Designing a minibinder against a bAvd family protein

The starting design is a 90-residue minibinder, two helices joined by a loop, and modelling finds no definite place for it on its target, a diversity-generating retroelement bAvd family protein from a Chitinophagaceae bacterium.

Target sequence: MRNFRNLEVWTESIELAKTVYQVTKHLPGEEKYGLVAQMRRVAISIPANIAEGSSRRTSVDFARFLEIALGSSFELETYLELVSSFDKSESNDFSLLMDQLHLIQKRVNALRESILKPK

Starting binder: DEEEEEAEEEYEKLWKKFMKAIRKLRKKLLKRIKKLEKGGGGDDKEIPKLVKEFKDQLASAMSEYREEVEKLSEEEEEEEEEEEEEEEEE

This is the structural model for those sequences.
């Protein structure tokens, strides 16, 4: 049985979600555009879908869940860009989070390409 | 194996189309918000509307992508069934 906890990308996406929570906890929870809640929602979706996909029997199903995780990562990236443009006082933390996010996007897509590759 | 390679190419085309759509939605949103900020920012209600539009459009693009993937699989099954039925009728 495949254990998704052995996937580095899953572990990295858990760390990303923790970083999102830490970075956003000093922003107002009632931030007027509701972006903090959206960022936290999609940050959790990334590792959840990686784990769900890893339990599937077919590579196609696994890849479909990785694609959902990538979609959530693009949503998170967009919200992060908006928050960064509105609140420049946390710019260093947002820059590090963005780097972390881009790394995860690359690794999820690389995994997706790898499992779809014919043998 | 040519059938497997062709199916993978069709799924990859759908994936690239989806990725392109996501990038367009993101660029459109960021550009519109930058215009509102330059225009003097009486925009407490405009920016949430743009964000909601983006969220809805992203969810719609994701749903459309998954429907296209499912239809591709169903079309492959239907084509196999139709070919069998046509052979029996002849």
């Amino acid at each position: 049985m495949r254990n998704f906890r052995n996937l580095e990308v899953w572990t990295e996406s858990i760390e990303l979600a923790k970083t999102v929570y830490q970075v956003t906890k000093h922003l107002p929870g009632e931030e007027k555009y509701g972006l903090v809640a959206q960022m936290r929602r999609v940050a959790i979706s990334i590792p959840a879908n990686i784990a769900e996909g890893s339990s599937r029997r077919t590579s196609v199903d696994f890849a479909r869940f990785l694609e959902i995780a990538l979609g959530s990562s693009f949503e998170l990236e967009t919200y992060l860009e908006l928050v960064s443009s509105f609140d420049k006082s946390e710019s260093n933390d947002f820059s590090l989070l963005m780097d972390q996010l881009h790394l995860i996007q690359k690794r999820v897509n690389a995994l997706r390409e790898s499992i779809l590759k014919p043998k | 194996d040519e059938e497997e390679e062709e199916a993978e190419e069709e799924y990859e085309k759908l994936w690239k189309k989806f990725m392109k759509a996501i990038r367009k939605l993101r660029k459109k949103l960021l550009k519109r918000i930058k215009k509102l900020e330059k225009g003097g920012g009486g925009d407490d209600k405009e920016i949430p509307k743009l964000v909601k539009e983006f969220k809805d459009q992203l969810a719609s693009a994701m749903s459309e992508y998954r429907e296209e993937v499912e239809k591709l699989s169903e079309e492959e099954e239907e084509e196999e069934e139709e070919e069998e039925e046509e052979e029996e009728e002849e």

Every structure and binding change here is computed, and none is confirmed by measurement. Each trial mutates the baseline, the best design so far. Residues belong to the binder unless identified as the target's.

Problem 1. Hypothetically, would E to D at position 4, Y to A at position 11 and L to F at position 58 make binding worse or better?

Solution. Far better, by prediction, and this becomes the baseline. The binder now has a definite pose, with F58 against target G71, F74 and E75. Glycine has no side chain, so it plausibly leaves room for a ring. D4 and A11 make no lasting contact, though their contribution cannot be excluded.

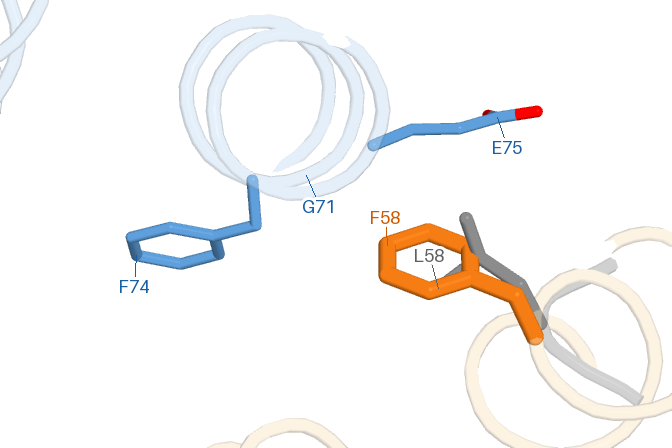
L to F at position 58, with the old side chain gray, the new one orange, and target G71, F74 and E75 blue. These views use one predicted model apiece and draw its polar contacts as dashes; the discussion ignores those that don't recur across predictions.

Problem 2. What is the verdict on R to F at position 26, I to W at position 33 and F to K at position 58: tighter, looser or the same?

Solution. Much looser, the prediction says, with no reliable pose. R26's salt bridges to target E77 and E81 are removed, a bulky ring replaces I33 against target L82 and F86, and a charge replaces the F58 ring. Any of these could be responsible.

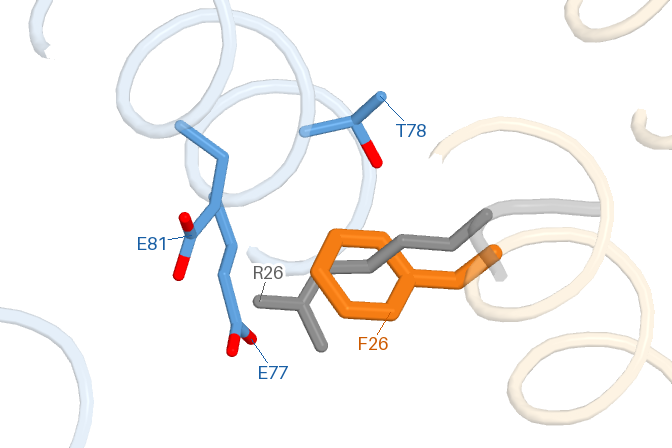
R to F at position 26, beside target E77, T78 and E81.

Problem 3. What happens to binding with E to K at position 5, L to V at position 30 and E to K at position 37?

Solution. It is predicted to go down. L30 rests on target L82, which the shorter valine only grazes. K37 settles against target F86 while I47 loses that contact, and position 5 loses a faint touch on target P118. Poorer hydrophobic packing may explain the decline.

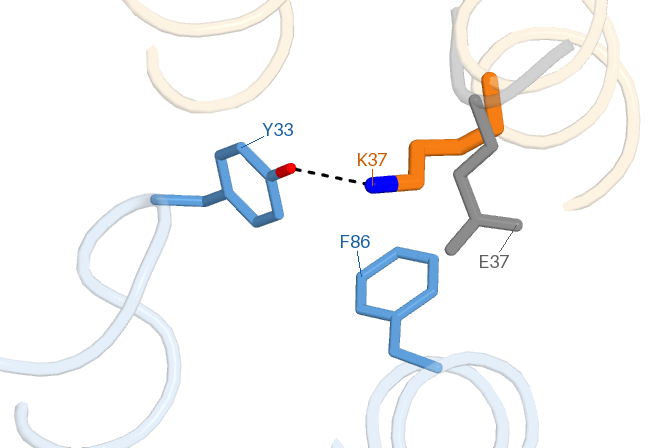
E to K at position 37, near target Y33 and F86, with the old binder laid onto the new pose.

Problem 4. Do E to Y at position 12, L to V at position 30 and D to N at position 44 hurt binding?

Solution. Yes, predicted binding suffers. Y12 loses the glutamate's salt bridge to target R112 and finds no replacement, a plausible cost. V30 does reach target E81 and L82 here, but its smaller size remains a suspect. Position 44 brushes target Y33 either way.

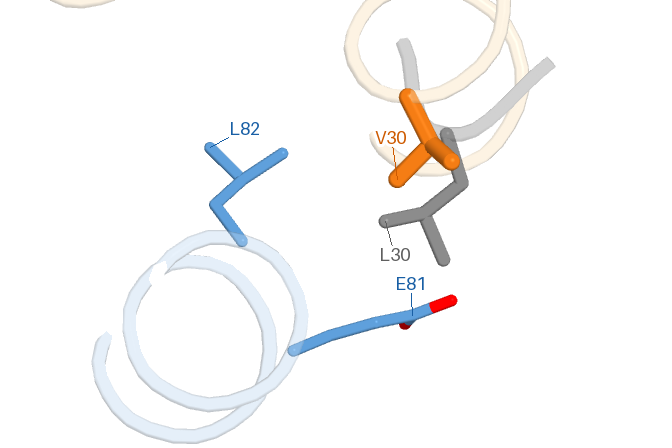
L to V at position 30, beside target E81 and L82.

Problem 5. Would F to Y at position 18, M to R at position 19 and S to A at position 73 make a worse binder or a better one?

Solution. A better one, as modelled, and all three mutations join the baseline. Y18 gains a light touch on target G71, R19 lies on target F74 as methionine did, and position 73 stays out of contact. These small differences do not clearly explain the gain.

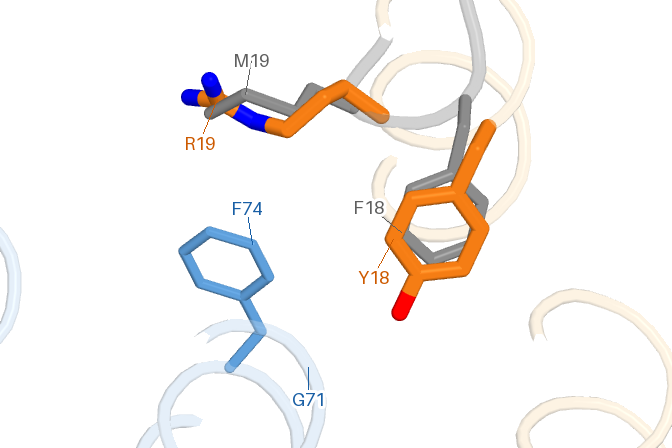
M to R at position 19 and F to Y at position 18, with target G71 and F74.

Problem 6. Tighter, looser or the same with R to V at position 19 and E to Q at position 37?

Solution. About the same in the prediction, so the baseline stands. V19 only skims target F74, but W15 now meets that ring, perhaps compensating. Q37 keeps the contact with target F86, suggesting that a negative charge is unnecessary there.

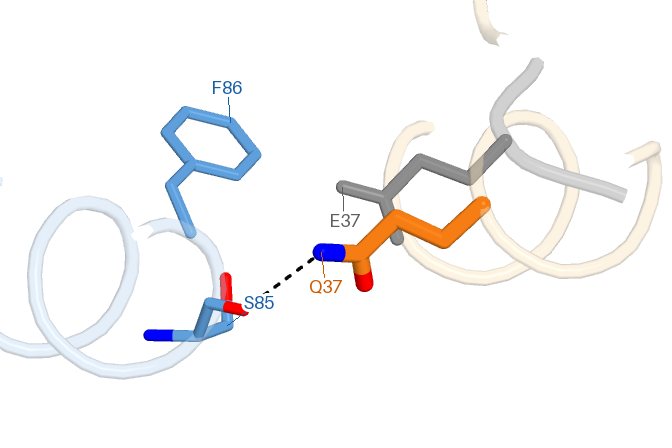
E to Q at position 37, beside target S85 and F86.

Problem 7. How does binding respond to L to H at position 30, F to V at position 58 and R to S at position 66?

Solution. It is expected to fall sharply, and no dependable pose remains. Polar histidine replaces the leucine on target E81 and L82, valine removes the ring over target G71, and serine shortens a side chain lying on target I68. Each could undermine packing.

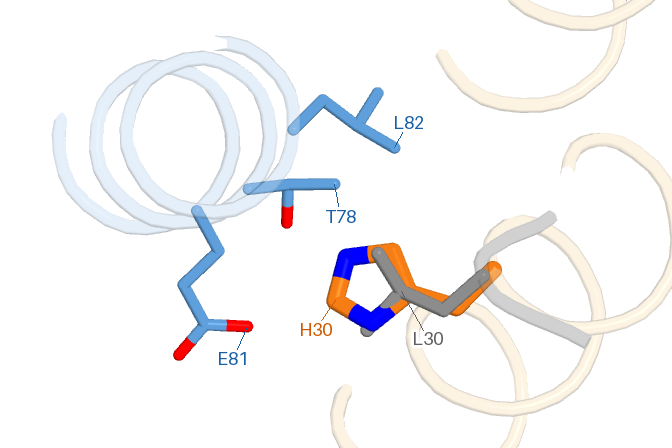
L to H at position 30, with target T78, E81 and L82.

Problem 8. Is binding hurt by W to S at position 15, V to I at position 51 and F to D at position 54?

Solution. Yes, badly, according to the model. F54 covers target T78 and Y79, whereas aspartate puts a negative charge near target E75. Lost packing plus repulsion is a likely cause. Meanwhile, S15 trades some packing for hydrogen bonds to target E67 and R112, and I51 keeps target L35 while adding target Y33.

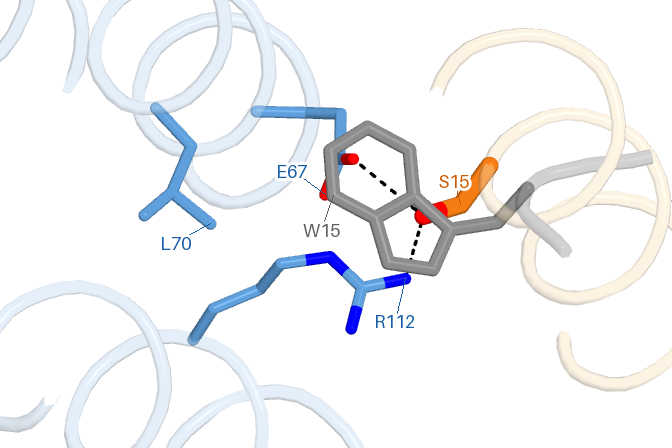
W to S at position 15, with target E67, L70 and R112.

Problem 9. Would E to D at position 8, L to D at position 30 and F to Y at position 54 leave binding worse or better?

Solution. Far worse, computationally, with no settled pose. E8 has no stable contact to lose. Aspartate at position 30 would bring a negative charge against target E81 and L82, while tyrosine adds a hydroxyl that may fit poorly against target T78 and Y79.

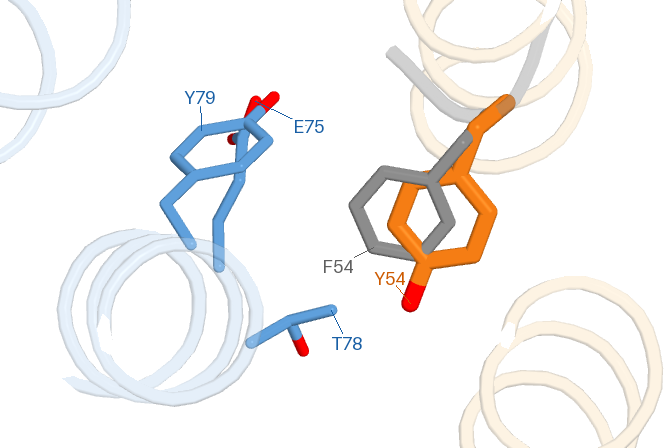
F to Y at position 54, near target E75, T78 and Y79, with the variant laid onto the earlier design's pose.

Problem 10. What is your verdict on R to I at position 26 and F to L at position 54: tighter, looser or unchanged?

Solution. Far looser, as computed, and the pose becomes uncertain. Isoleucine cannot reproduce R26's salt bridges to target E77 and E81, and leucine offers target T78 and Y79 less surface than a ring does. The two losses cannot be separated.

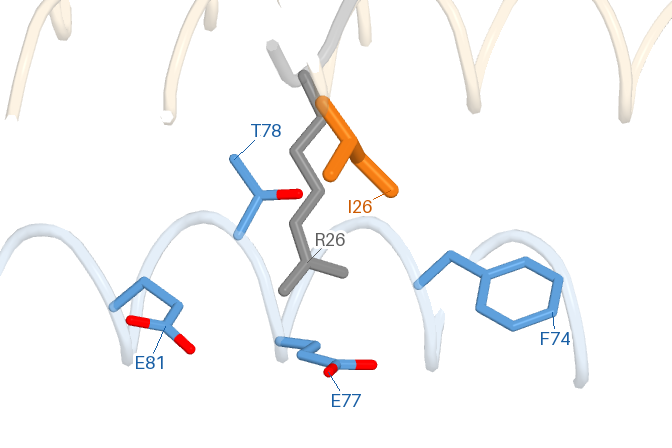
R to I at position 26, with target F74, E77, T78 and E81.

Problem 11. What happens with E to G at position 12, I to V at position 33 and V to T at position 51?

Solution. Predicted binding drops steeply. G12 loses the salt bridge to target R112, and glycine tends to destabilize helices. V33 still meets target L82 and F86. T51 gains a hydrogen bond to the backbone of target Y33, but brings polarity beside hydrophobic target L35. An added hydrogen bond evidently guarantees no overall gain.

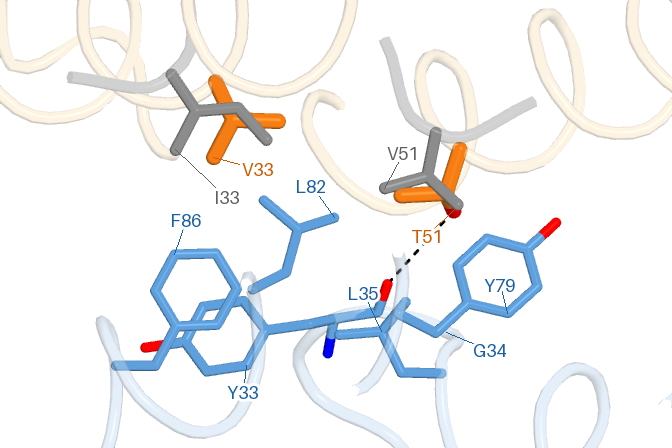
V to T at position 51 and I to V at position 33, with target Y33, L35, L82 and F86.

Problem 12. Do E to Y at position 8 and Y to F at position 65 hurt binding?

Solution. No, they are predicted to help, and both enter the baseline. Where E8 has no steady partner, Y8 lies against target L116, K117 and P118, probably a useful extension of the interface. F65 gives up a hydrogen bond to target E67 but stays against it, and W15 gains contact with target F74.

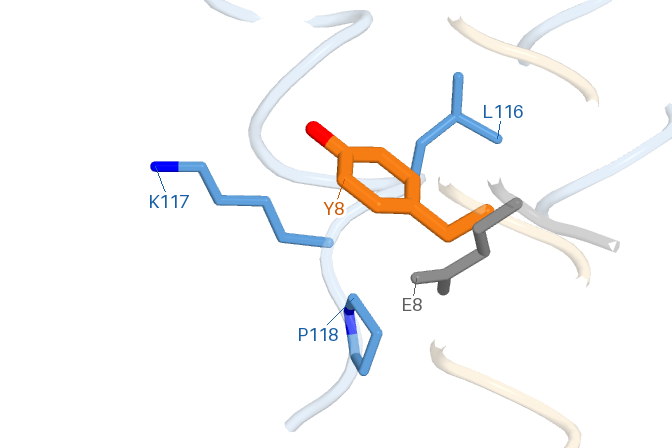
E to Y at position 8, beside target L116, K117 and P118.

Problem 13. Hypothetically, is binding worse or better after W to S at position 15 and E to Q at position 76?

Solution. Neither, the model suggests, and the baseline is kept. Serine retains target E67 but loses target L70, F74 and R112, while position 76 remains out of contact. Either tryptophan matters less than its reach implies, or new contacts, such as Y8 on target S59 and V60, compensate.

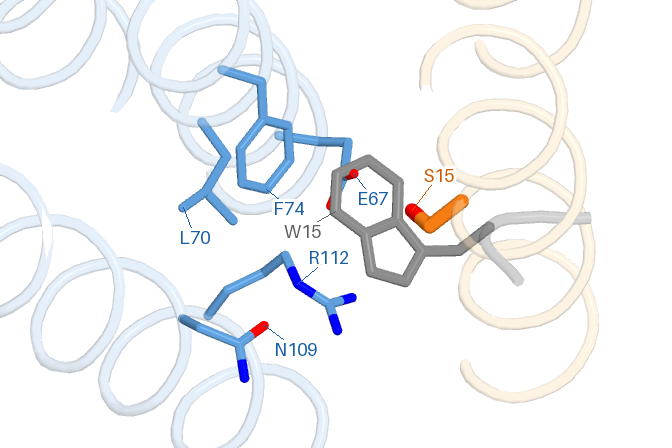
W to S at position 15, with target E67, L70, F74 and R112.

Problem 14. Tighter, looser or the same with P to R at position 48, M to R at position 62 and V to M at position 69?

Solution. Much looser, by prediction, despite new contacts. R48 hydrogen bonds to the backbone of target E31 and K32, and M69 reaches target R64. R62 stays on target I68 and pairs with target E75, but approaches the positive target R41. That repulsion, or lost packing by Y8 and F54, may outweigh the additions.

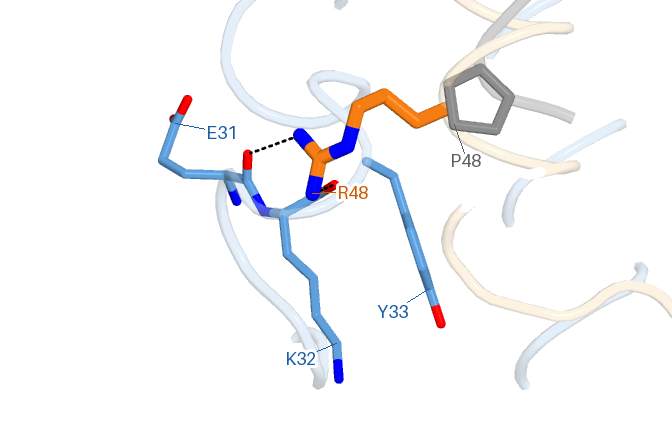
P to R at position 48, beside target E31, K32 and Y33.

Problem 15. What becomes of binding with W to S at position 15, M to R at position 62 and E to Q at position 76?

Solution. Computed binding falls a long way. Only R62 distinguishes this variant from the neutral one in trial 13, which isolates its effect in this background. It again sits near target R41, the pose shifts, and F54 leaves target T78 and Y79. Charge repulsion is a reasonable inference.

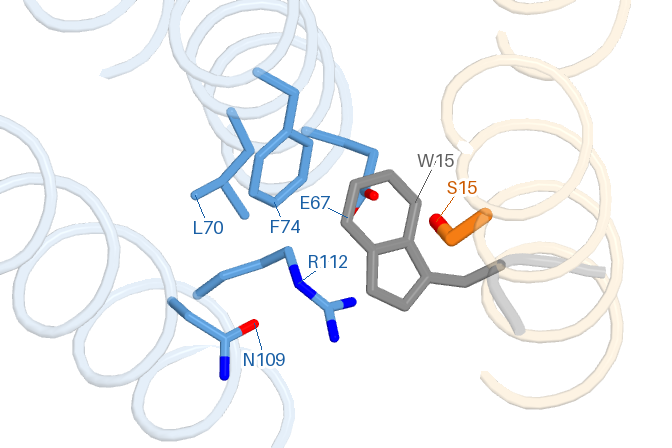
W to S at position 15, near target E67, L70, F74 and R112.

Problem 16. Is it harmful to change I to L at position 22, F to L at position 54 and F to L at position 65?

Solution. Yes, modelled binding is far weaker, and the binder moves. L22 keeps target F74 and L65 meets target E67 and I68, but L54 holds only target Y79, losing target T78. As in trial 10, leucine may be too small a substitute for F54.

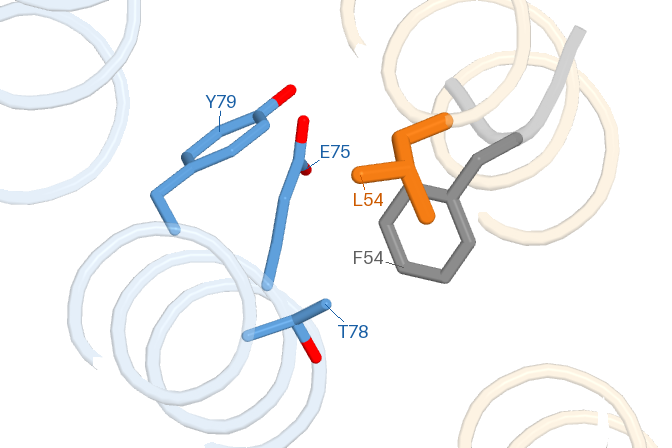
F to L at position 54, with target E75, T78 and Y79.

Problem 17. Would F to Y at position 54 and E to Q at position 70 worsen binding or improve it?

Solution. They worsen it greatly in the prediction, leaving no trustworthy pose. Neutral glutamine cannot keep E70's salt bridge to target R64. The tyrosine hydroxyl may again be unwelcome against target T78 and Y79, though neither trial containing it tests it alone.

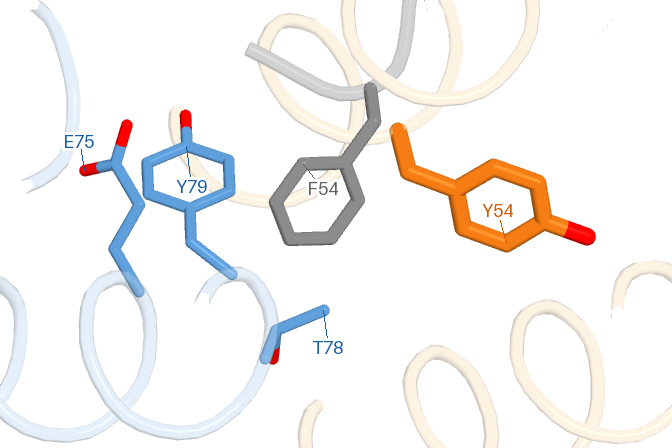
F to Y at position 54, beside target E75, T78 and Y79.

Problem 18. How would you judge Y to I at position 18, L to H at position 29 and D to N at position 44: tighter, looser or the same?

Solution. Far looser, as modelled, with a shifted pose. H29 loses leucine's contact with target L82, N44 loses the loop's salt bridge to target K32, and I18 no longer brushes target G71. The first two look the costlier losses.

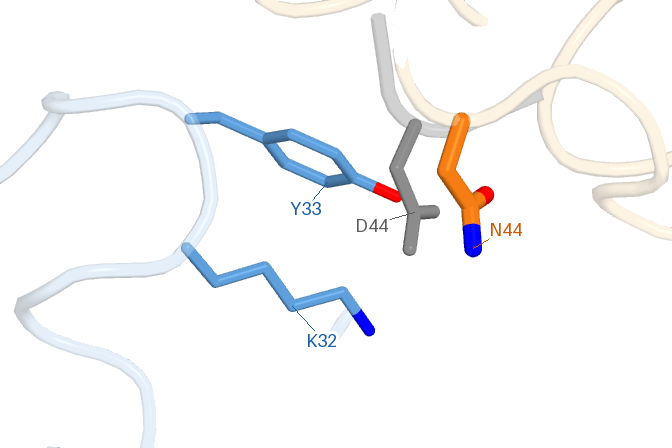
D to N at position 44, near target K32 and Y33.

Problem 19. What happens to binding with W to F at position 15, A to K at position 21 and K to E at position 55?

Solution. It is predicted to drop heavily. F15 trades target L70 and F74 for target A63 and L116, position 55 moves from target R41 to target Q38, and K21 finds no partner. Elsewhere, F58 leaves target F74 and D44 loses its salt bridge. The contacts point to no single cause.

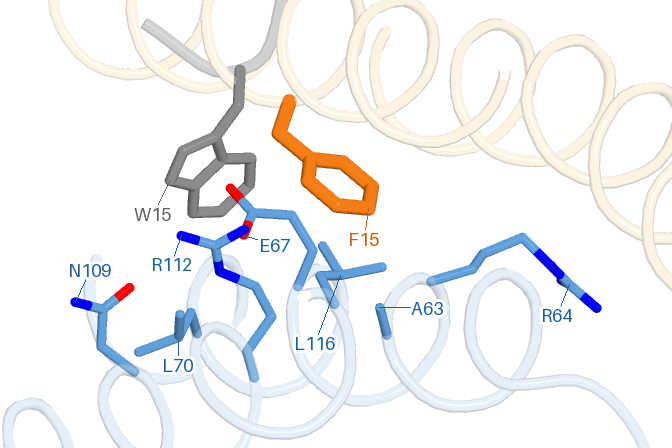
W to F at position 15, with target A63, E67, L70, R112 and L116.

The best design is that of trial 12, which carries the mutations of trials 1, 5 and 12 and is predicted to bind far better than the start.

Final binder: DEEDEEAYEEAEKLWKKYRKAIRKLRKKLLKRIKKLEKGGGGDDKEIPKLVKEFKDQFASAMSEFREEVEKLAEEEEEEEEEEEEEEEEE

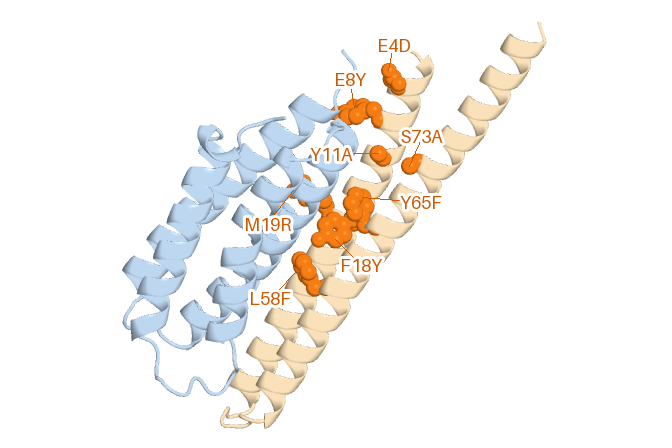
The final complex, with the target pale blue, the binder pale orange and side chains that differ from the start as orange spheres.

What does this target want? The predictions favor a hydrophobic center, with F58 over target G71, F74 and E75, F54 on target T78 and Y79, and I22 on target F74. Beside it, they favor nonpolar L29, L30 and I33 around target L82, V51 on target L35, and uncharged M62 on target I68. At the edges, they favor an aromatic Y8 near target L116 and complementary charges: E12 with target R112, R26 with target E77, D44 with target K32, and E70 with target R64. Positions 15, 19 and 37 tolerate some substitutions.

The predictions disfavor variants that replace either central phenylalanine, shrink or add polarity to the side chains around target L82, or remove those salt bridges, though these lessons rest on mutations made in groups. The most direct warning is against arginine at position 62, close to the like charge of target R41.